# Mutations in a minibinder designed against VapC

The target is the tRNA(fMet)-specific endonuclease VapC from Gammaproteobacteria.

Target sequence: MIAVDTNVLLRYLLEPIDARNPAWQATAAVETIHSADTVFLSDIVLAETEWVLETAFELNKAEIHRALKQLTCNTRFYFEDWNALQCALMDYNEYANVDFSDCLIARRANSKGAKTLYSFESRKKLGALPVVTTLVKP

Starting binder sequence: SLLLSRLKERKGDGLYAAVKDISDPEEIYDAAAKWVRKRHADNPGRAEFIIQQVRETIEEVEAELAN

Structure prediction before any mutation:
Amino acid sequence: MIAVDTNVLLRYLLEPIDARNPAWQATAAVETIHSADTVFLSDIVLAETEWVLETAFELNKAEIHRALKQLTCNTRFYFEDWNALQCALMDYNEYANVDFSDCLIARRANSKGAKTLYSFESRKKLGALPVVTTLVKP
Amino acid sequence: SLLLSRLKERKGDGLYAAVKDISDPEEIYDAAAKWVRKRHADNPGRAEFIIQQVRETIEEVEAELAN
């Protein structure tokens, strides 16, 4: 088992078409990942990868969801909690006004036995998730 | 084959290596299912999800070849 950081994963996912993703780094990422039977991807790496894809590479939500979902369907990759990750990806795809990292926070807490995640986010945002409870002013 | 190429791309080299010398799609399915259950023995739900996707890939390829 090996692990990769966010930048290696980004080089693996993206075409080597700009200065941020030089061809030698894209090649090295592919060769490193493909040389291993098992590659571990932490929740922190996945959340950071989503944020970079959105902010630096300007991918839309559907493109990001597809890229992350494909990683979970490939037998090479190992995850902290695959079931919670699937639920977070489902919530991310279902609800327009939620961030992936927040979906992952909520579903990982639920997987550990938390019946609800308390949040200040409105019921139109993260509070829309079935595993989240919005704190409101008395 | 088209099926084997798609399985390699979508499911990774490990599953491909387990089925690369098999030509019959149902034998490919059976060998892939056995391999995936062993690969993901720690998460049977993941294993069964991936096995269902192998079935869907077989059906997708068969539909394309019939057209």

Every structure and outcome described here comes from computation rather than laboratory measurement.

1. The first design changes binder lysine 11, in helix 1, to phenylalanine. Lys11 hydrogen-bonds through its backbone to target Thr75. The mutation is expected to enhance affinity, and this design becomes the current lead. Phe11 keeps the backbone bonds and rests its ring against target Cys73, probably adding useful nonpolar contact. Elsewhere, binder Phe49 reaches target Gln86, while binder Gln53 loosens from Cys73.

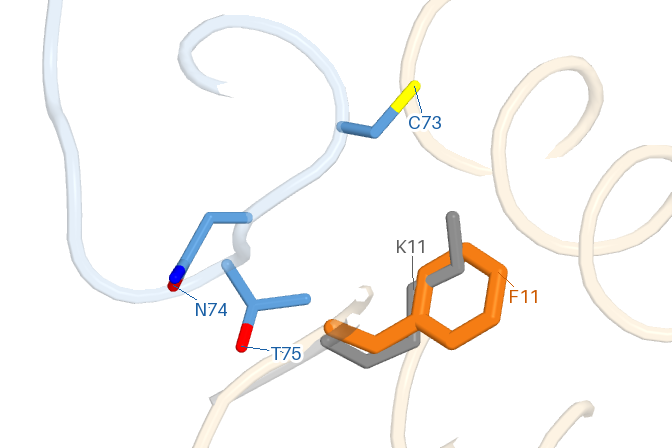
Lysine 11 to phenylalanine beside target Cys73, Asn74 and Thr75, with the old side chain gray, the new one orange and target residues blue. The close-ups each come from a single predicted structure, whose polar contacts are dashed; the text counts only contacts that most of the models share.

2. Binder arginine 46, in helix 4, is changed to lysine. Arg46 hydrogen-bonds to the backbone of target Thr72, Asn74 and Phe77 and lies against Phe79 and Trp82. Predicted affinity falls sharply. Lys46 retains only the Trp82 contact, and binder Arg39 loses its bond to target Thr38. Charge alone seems insufficient: arginine's broad guanidinium group can span backbone carbonyls that lysine's single amine cannot.

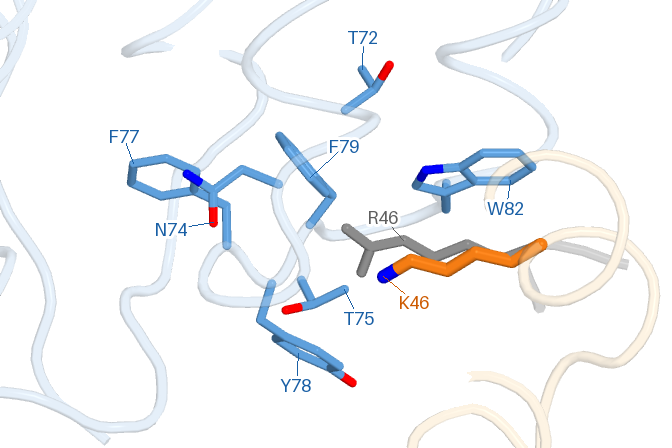
Arginine 46 to lysine, with target Thr72, Asn74, Phe77, Phe79 and Trp82.

3. This design changes arginine 10 to lysine, histidine 40 to phenylalanine and glutamate 59 to aspartate. Arg10 grazes target Gln70, Cys73 and Asn74, loop residue His40 rests on Thr75, and Glu59 in helix 4 has no lasting contact. The design ranks higher and becomes the current lead. Phe40 covers target Tyr78 as well as Thr75, and binder Phe49 gains Cys73, though binder Arg39 loses a salt bridge to Asp37. Lys10 and Asp59 behave like their predecessors, so the phenyl ring is a plausible but untested source of the gain.

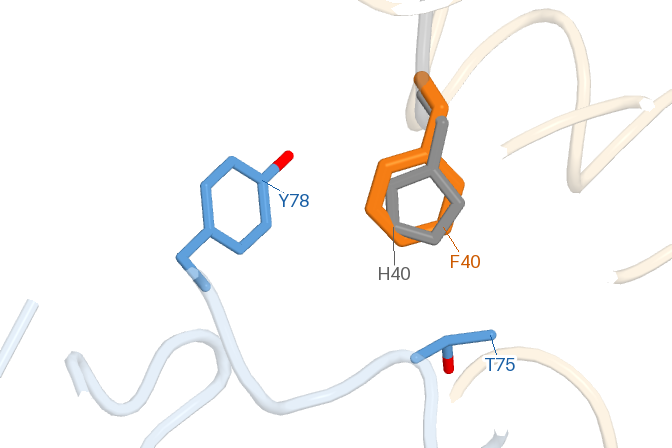
Histidine 40 to phenylalanine, with target Thr75 and Tyr78.

4. In helix 4, phenylalanine 49 becomes leucine and isoleucine 50 becomes valine. Phe49 sits against target Cys73 and Trp82, and Ile50 against Thr75. The pair is predicted to destabilize the complex greatly. Leu49 keeps only Trp82, and Val50 scarcely reaches Thr75. The smaller side chains probably leave this surface underfilled, although their effects cannot be separated.

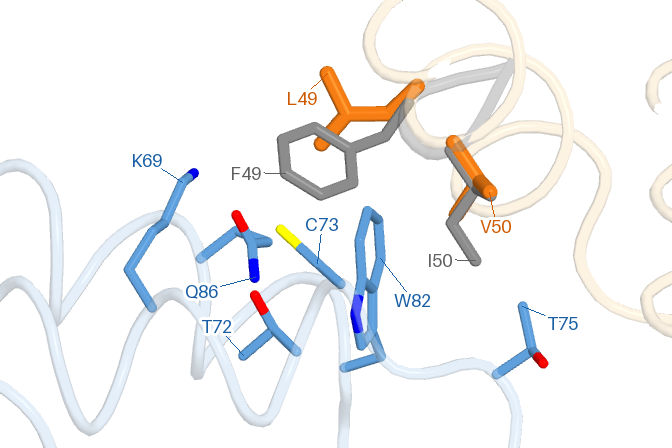
Phenylalanine 49 to leucine and isoleucine 50 to valine, with target Cys73, Thr75 and Trp82.

5. Loop residue asparagine 43 is changed to isoleucine, and glutamine 53 in helix 4 to glutamate. In the current lead, Asn43 only brushes target Trp82, and Gln53 only brushes Cys73. Predicted affinity rises, making this the current lead. Ile43 nestles against target Tyr78 and Trp82, Glu53 forms a salt bridge with Lys69 and contacts Cys73, and binder Phe49 gains Thr72. The nonpolar contact, the charge pair or both could account for the improvement.

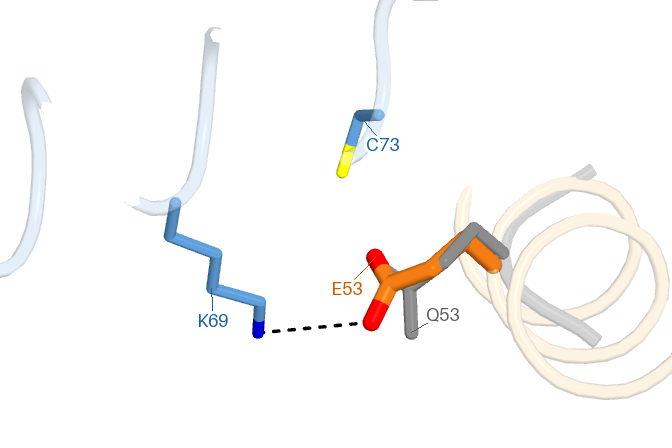
Glutamine 53 to glutamate, with target Lys69 and Cys73.

6. Here phenylalanine 40 becomes tryptophan and arginine 46 becomes alanine. In the current lead, Phe40 touches target Thr75, and Arg46 bonds to the backbone of Thr72, Asn74 and Phe77. The design ranks far lower, and no reliable bound arrangement emerges. Alanine cannot supply arginine's hydrogen bonds, which may be explanation enough, so tryptophan's own effect is unknown.

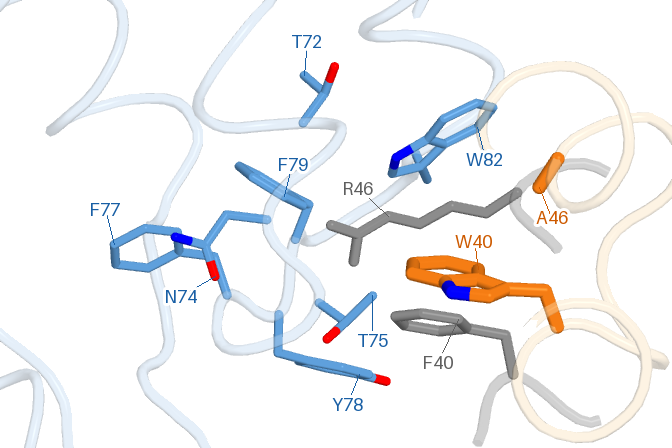
Arginine 46 to alanine and phenylalanine 40 to tryptophan, with target Thr72, Asn74, Thr75, Phe77 and Tyr78.

7. The mutations are lysine 10 to alanine, arginine 46 to glutamine and phenylalanine 49 to leucine. Lys10 now lies against target Cys73, Arg46 holds the target backbone, and Phe49 covers Thr72, Cys73 and Trp82. This design is expected to be a much weaker binder. Its placement is too uncertain to assign contacts, but trimming all these side chains plausibly removes much of the support around Cys73.

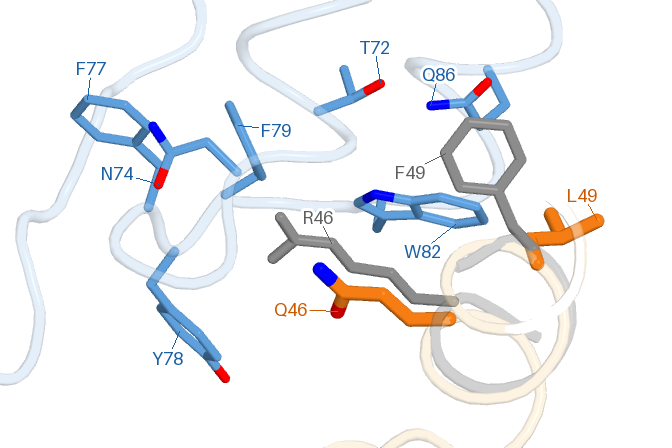
Arginine 46 to glutamine and phenylalanine 49 to leucine, with target Thr72, Asn74, Phe77 and Trp82.

8. Arginine 39, in helix 3, becomes lysine, and arginine 46 becomes glutamine. Arg39 hydrogen-bonds to target Thr38 and the backbone of Asp37 and Thr75, while Arg46 bonds to the backbone of Thr72, Asn74 and Phe77. A large drop in affinity is predicted. Lys39 keeps its backbone bonds but not Thr38, Gln46 merely touches Trp82, and binder Glu53 parts from target Lys69. Shorter, uncharged glutamine appears a poor substitute at 46, though Lys39 may contribute.

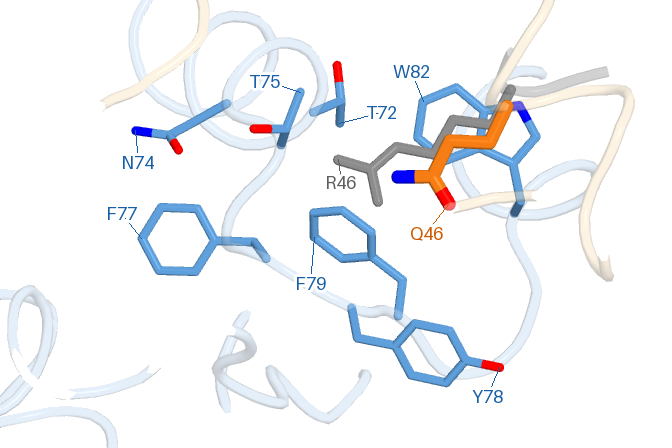
Arginine 46 to glutamine, with target Thr72, Asn74, Phe77, Phe79 and Trp82.

9. This design changes leucine 15, in helix 2, to arginine and arginine 46 to leucine. Leu15 has only a glancing contact with target Thr75, whereas Arg46 bonds to the target backbone beside Phe79 and Trp82. The mutations are expected to reduce affinity severely, and the binder finds no dependable position. Leucine's side chain cannot hydrogen-bond, and a charge at 15 might also disturb the binder's fold.

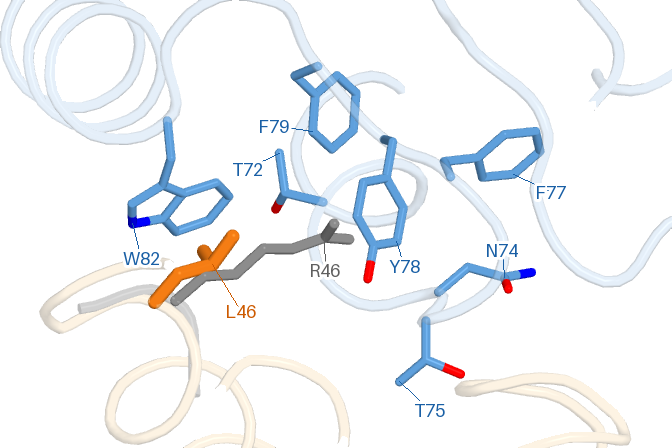
Arginine 46 to leucine, overlaid on the earlier design's pose, with target Thr72, Asn74, Phe77, Phe79 and Trp82.

10. Arginine 39 becomes lysine, isoleucine 43 becomes valine and arginine 46 becomes glutamate. Both arginines bond to the target backbone, and Ile43 contacts target Tyr78 and Trp82. The design ranks far below the current lead. Lys39 keeps its backbone bonds, but Val43 has no persistent contact and Glu46 touches only Trp82. Binder Phe49 loses target Thr72 and Cys73, and the Glu53 salt bridge opens. A carboxylate cannot donate hydrogen bonds to carbonyls, which is probably part of the cause.

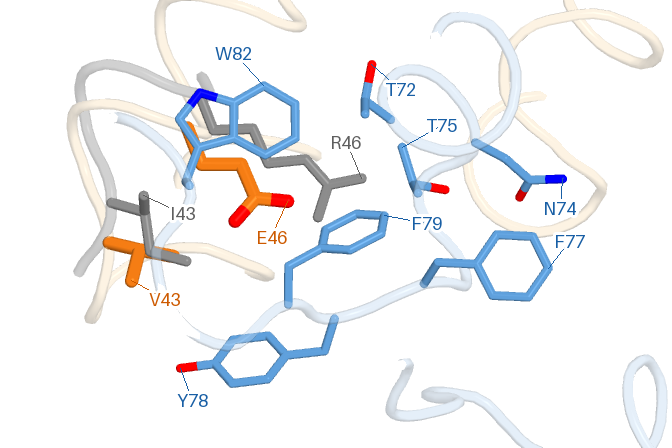
Arginine 46 to glutamate and isoleucine 43 to valine, with target Thr72, Asn74, Phe77, Tyr78 and Trp82.

11. Arginine 39 is changed to glutamine and glutamate 53 to phenylalanine. Arg39 bonds to target Asp37, Thr38 and Thr75, while Glu53 pairs with Lys69 and touches Cys73. The complex is predicted to be strongly destabilized. Gln39 bonds to Tyr78 instead, and Phe53 keeps only Cys73. Binder Lys10, Ile43 and Phe49 lose target Cys73, Tyr78 and Thr72, respectively. The missing salt bridge and this wider loosening may both matter.

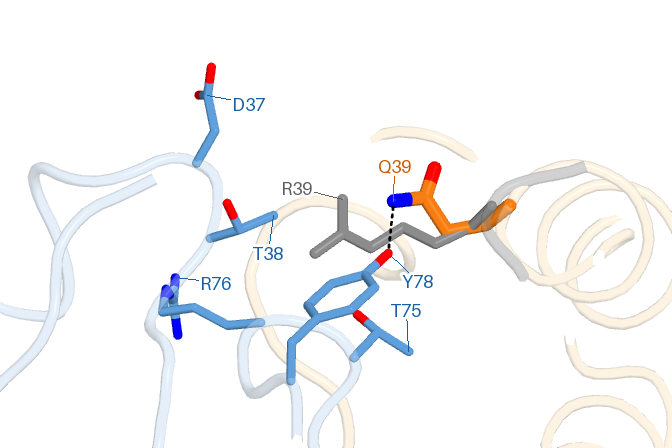
Arginine 39 to glutamine, with target Asp37, Thr38, Thr75 and Tyr78.

12. In the binder's loops, glycine 12 becomes asparagine and phenylalanine 40 becomes valine. Gly12 grazes target Asn74, and Phe40 rests on Thr75. Predicted affinity falls steeply. Asn12 brushes Asn74 and Arg76, Val40 still touches Thr75, and binder Arg39 even gains contacts with Asp37 and Thr75. However, binder Phe11 loses its backbone bonds to Thr75, and Lys10 leaves Cys73. Glycine may permit the backbone shape those bonds need, though the smaller residue at 40 could also be responsible.

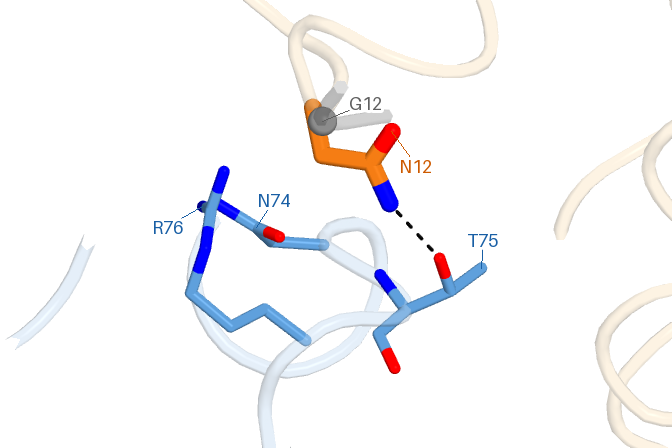
Glycine 12 to asparagine, with target Asn74, Thr75 and Arg76.

13. This design changes lysine 10 to isoleucine, phenylalanine 40 to leucine and glutamate 53 to tyrosine. Lys10 and Glu53 touch target Cys73, Glu53 also pairs with Lys69, and Phe40 contacts Thr75. Much weaker binding is expected. Ile10 makes a backbone bond with Asn74 and binder Arg39 pairs with Asp37, but Leu40 disengages and Tyr53 keeps only Cys73. Binder Phe11 and Phe49 both leave Cys73, and Phe49 also loses Thr72. These losses seem to outweigh the new polar contacts.

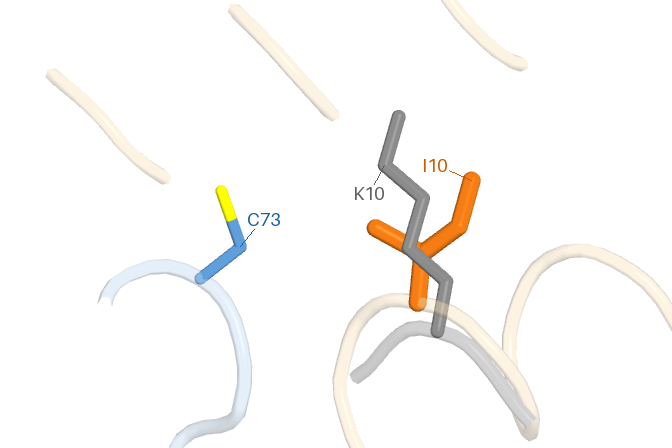
Lysine 10 to isoleucine, with target Cys73.

14. Arginine 46 to lysine is now tested alone in the current lead, where Arg46 still bonds to the backbone of target Thr72, Asn74 and Phe77 beside Phe79 and Trp82. The design ranks much lower. Lys46 keeps only the Phe77 bond and the Trp82 contact, while binder Phe11 loses Cys73 and Phe49 loses Thr72. As in design 2, arginine's shape seems to matter, perhaps also for seating other residues.

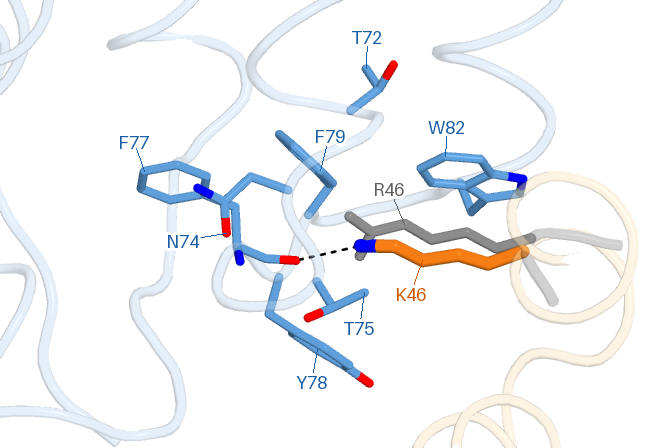
Arginine 46 to lysine, with target Thr72, Asn74, Phe77, Phe79 and Trp82.

15. Lysine 10 becomes leucine, aspartate 13 in helix 2 becomes valine, and arginine 46 becomes proline. Lys10 touches target Cys73, Asp13 forms a salt bridge with Arg76, and Arg46 holds the target backbone. Predicted affinity drops greatly, and the model settles on no clear complex. The new side chains can make neither the salt bridge nor the hydrogen bonds, and proline may distort helix 4.

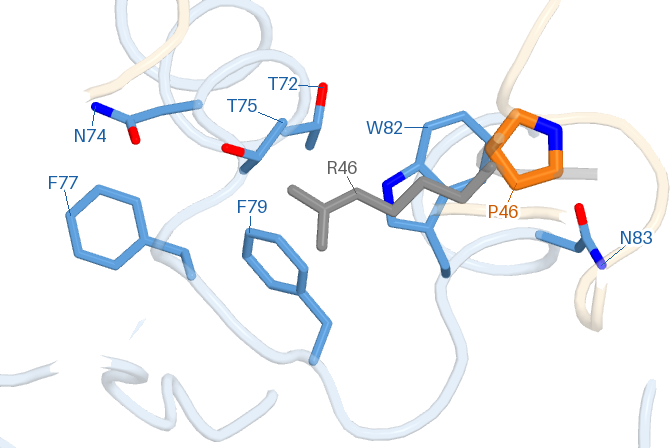
Arginine 46 to proline, with target Thr72, Asn74, Phe77, Phe79 and Trp82.

16. Tryptophan 35, in helix 3, is changed to serine, and both phenylalanine 40 and arginine 46 to tyrosine. Trp35 and Phe40 lie against target Thr75, and Arg46 bonds to the nearby backbone. The combination is expected to reduce affinity drastically and yields no trustworthy binding geometry. Tyrosine is unlikely to reproduce arginine's bonding, and serine removes bulk that may support both fold and interface.

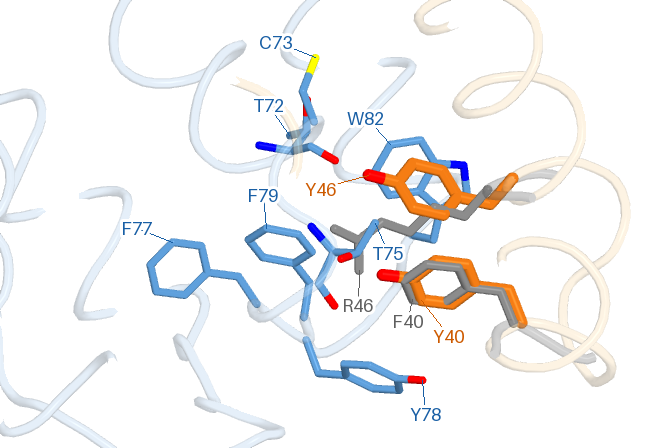
Arginine 46 and phenylalanine 40 to tyrosine, overlaid on the earlier design's pose, with target Thr72, Thr75, Phe77, Tyr78 and Trp82.

17. Phenylalanine 49, which covers target Thr72, Cys73 and Trp82, becomes tyrosine. Predicted affinity is essentially unchanged, and the current lead is retained. Tyr49 preserves these contacts and adds a hydrogen bond to Thr72. The ring probably does the work, with the new bond merely offsetting the hydroxyl's lost interactions with water.

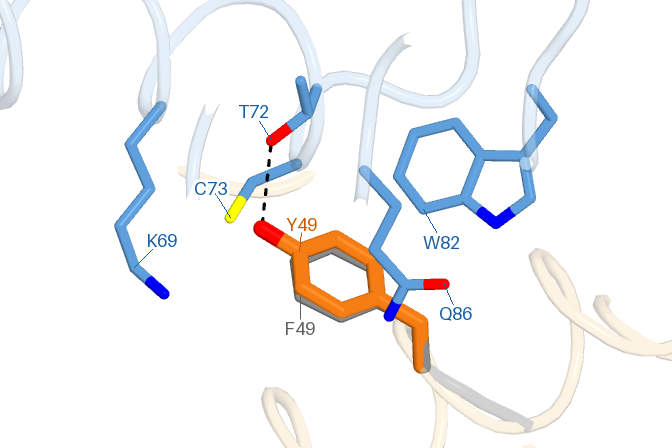
Phenylalanine 49 to tyrosine, with target Thr72, Cys73 and Trp82.

18. Arginine 39 is changed to threonine. Arg39 bonds to target Thr38 and the backbone of Asp37 and Thr75. The design ranks about level with the current lead, which stays in place. Thr39 loses those bonds and only skims Tyr78, so the contacts do not explain the result. Arg39 appears dispensable, suggesting that its loss alone does not account for designs 8, 10 and 11.

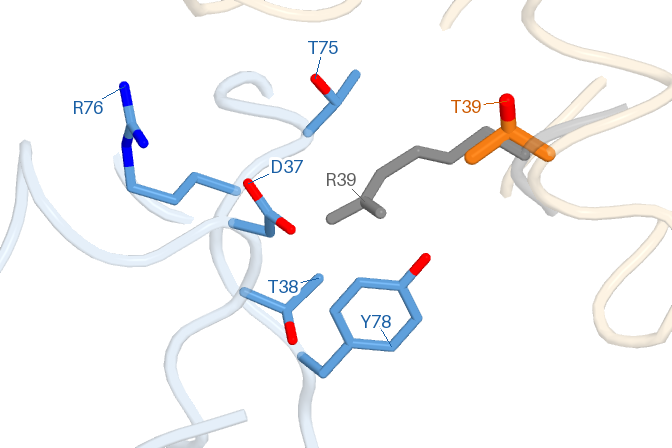
Arginine 39 to threonine, with target Asp37, Thr38, Thr75 and Tyr78.

19. Lysine 10 becomes asparagine and phenylalanine 49 becomes tyrosine. Both original residues touch target Cys73, and Phe49 also covers Thr72 and Trp82. No appreciable change in affinity is expected, and the current lead stands. Tyr49 behaves as in design 17, while Asn10 only grazes Gln70, Cys73 and Asn74. Since tyrosine alone is neutral, the Lys10 contact probably contributes little.

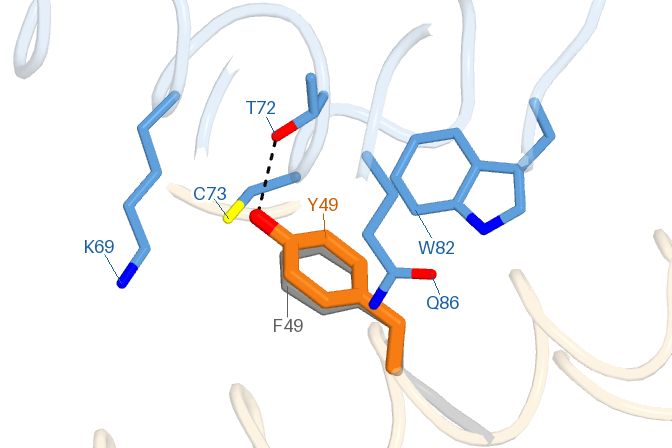
Phenylalanine 49 to tyrosine, with target Thr72, Cys73 and Trp82.

The best design overall is design 5, which ranks far above the starting binder and has a confidently predicted interface. It carries Lys10, Phe11, Phe40, Ile43, Glu53 and Asp59 as its mutations.

Final binder sequence: SLLLSRLKEKFGDGLYAAVKDISDPEEIYDAAAKWVRKRFADIPGRAEFIIQEVRETIDEVEAELAN

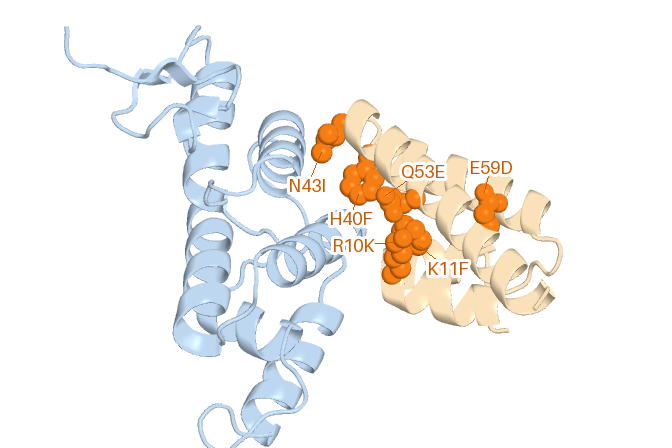
The final complex, with the target pale blue, the binder pale orange and side chains that differ from the start as orange spheres.

Against VapC, the predictions most clearly favor arginine at binder position 46, bonded to the backbone of target Thr72, Asn74 and Phe77 and flanked by Phe79 and Trp82. Every design replacing it ranks far lower, including those with lysine as the only mutation.

Around this anchor, they favor phenylalanine at 11, against target Cys73 with its backbone bonded to Thr75, and phenylalanine or tyrosine at 49, over Thr72, Cys73 and Trp82. Evidence from combined mutations also supports binder Phe40 and Ile50 near target Thr75, Ile43 against Tyr78 and Trp82, and Glu53 opposite Lys69. Binder Gly12, Asp13 (paired with target Arg76) and Trp35 (on Thr75) are prudent to keep, although none is tested alone.

Positions 10 and 39 tolerate asparagine and threonine, respectively, so a modelled contact is not always a necessary one. The predictions argue against replacing Arg46 and, less directly, against shrinking the nonpolar side chains at 40, 43, 49 and 50 or exchanging the charge at 53 for an aromatic ring.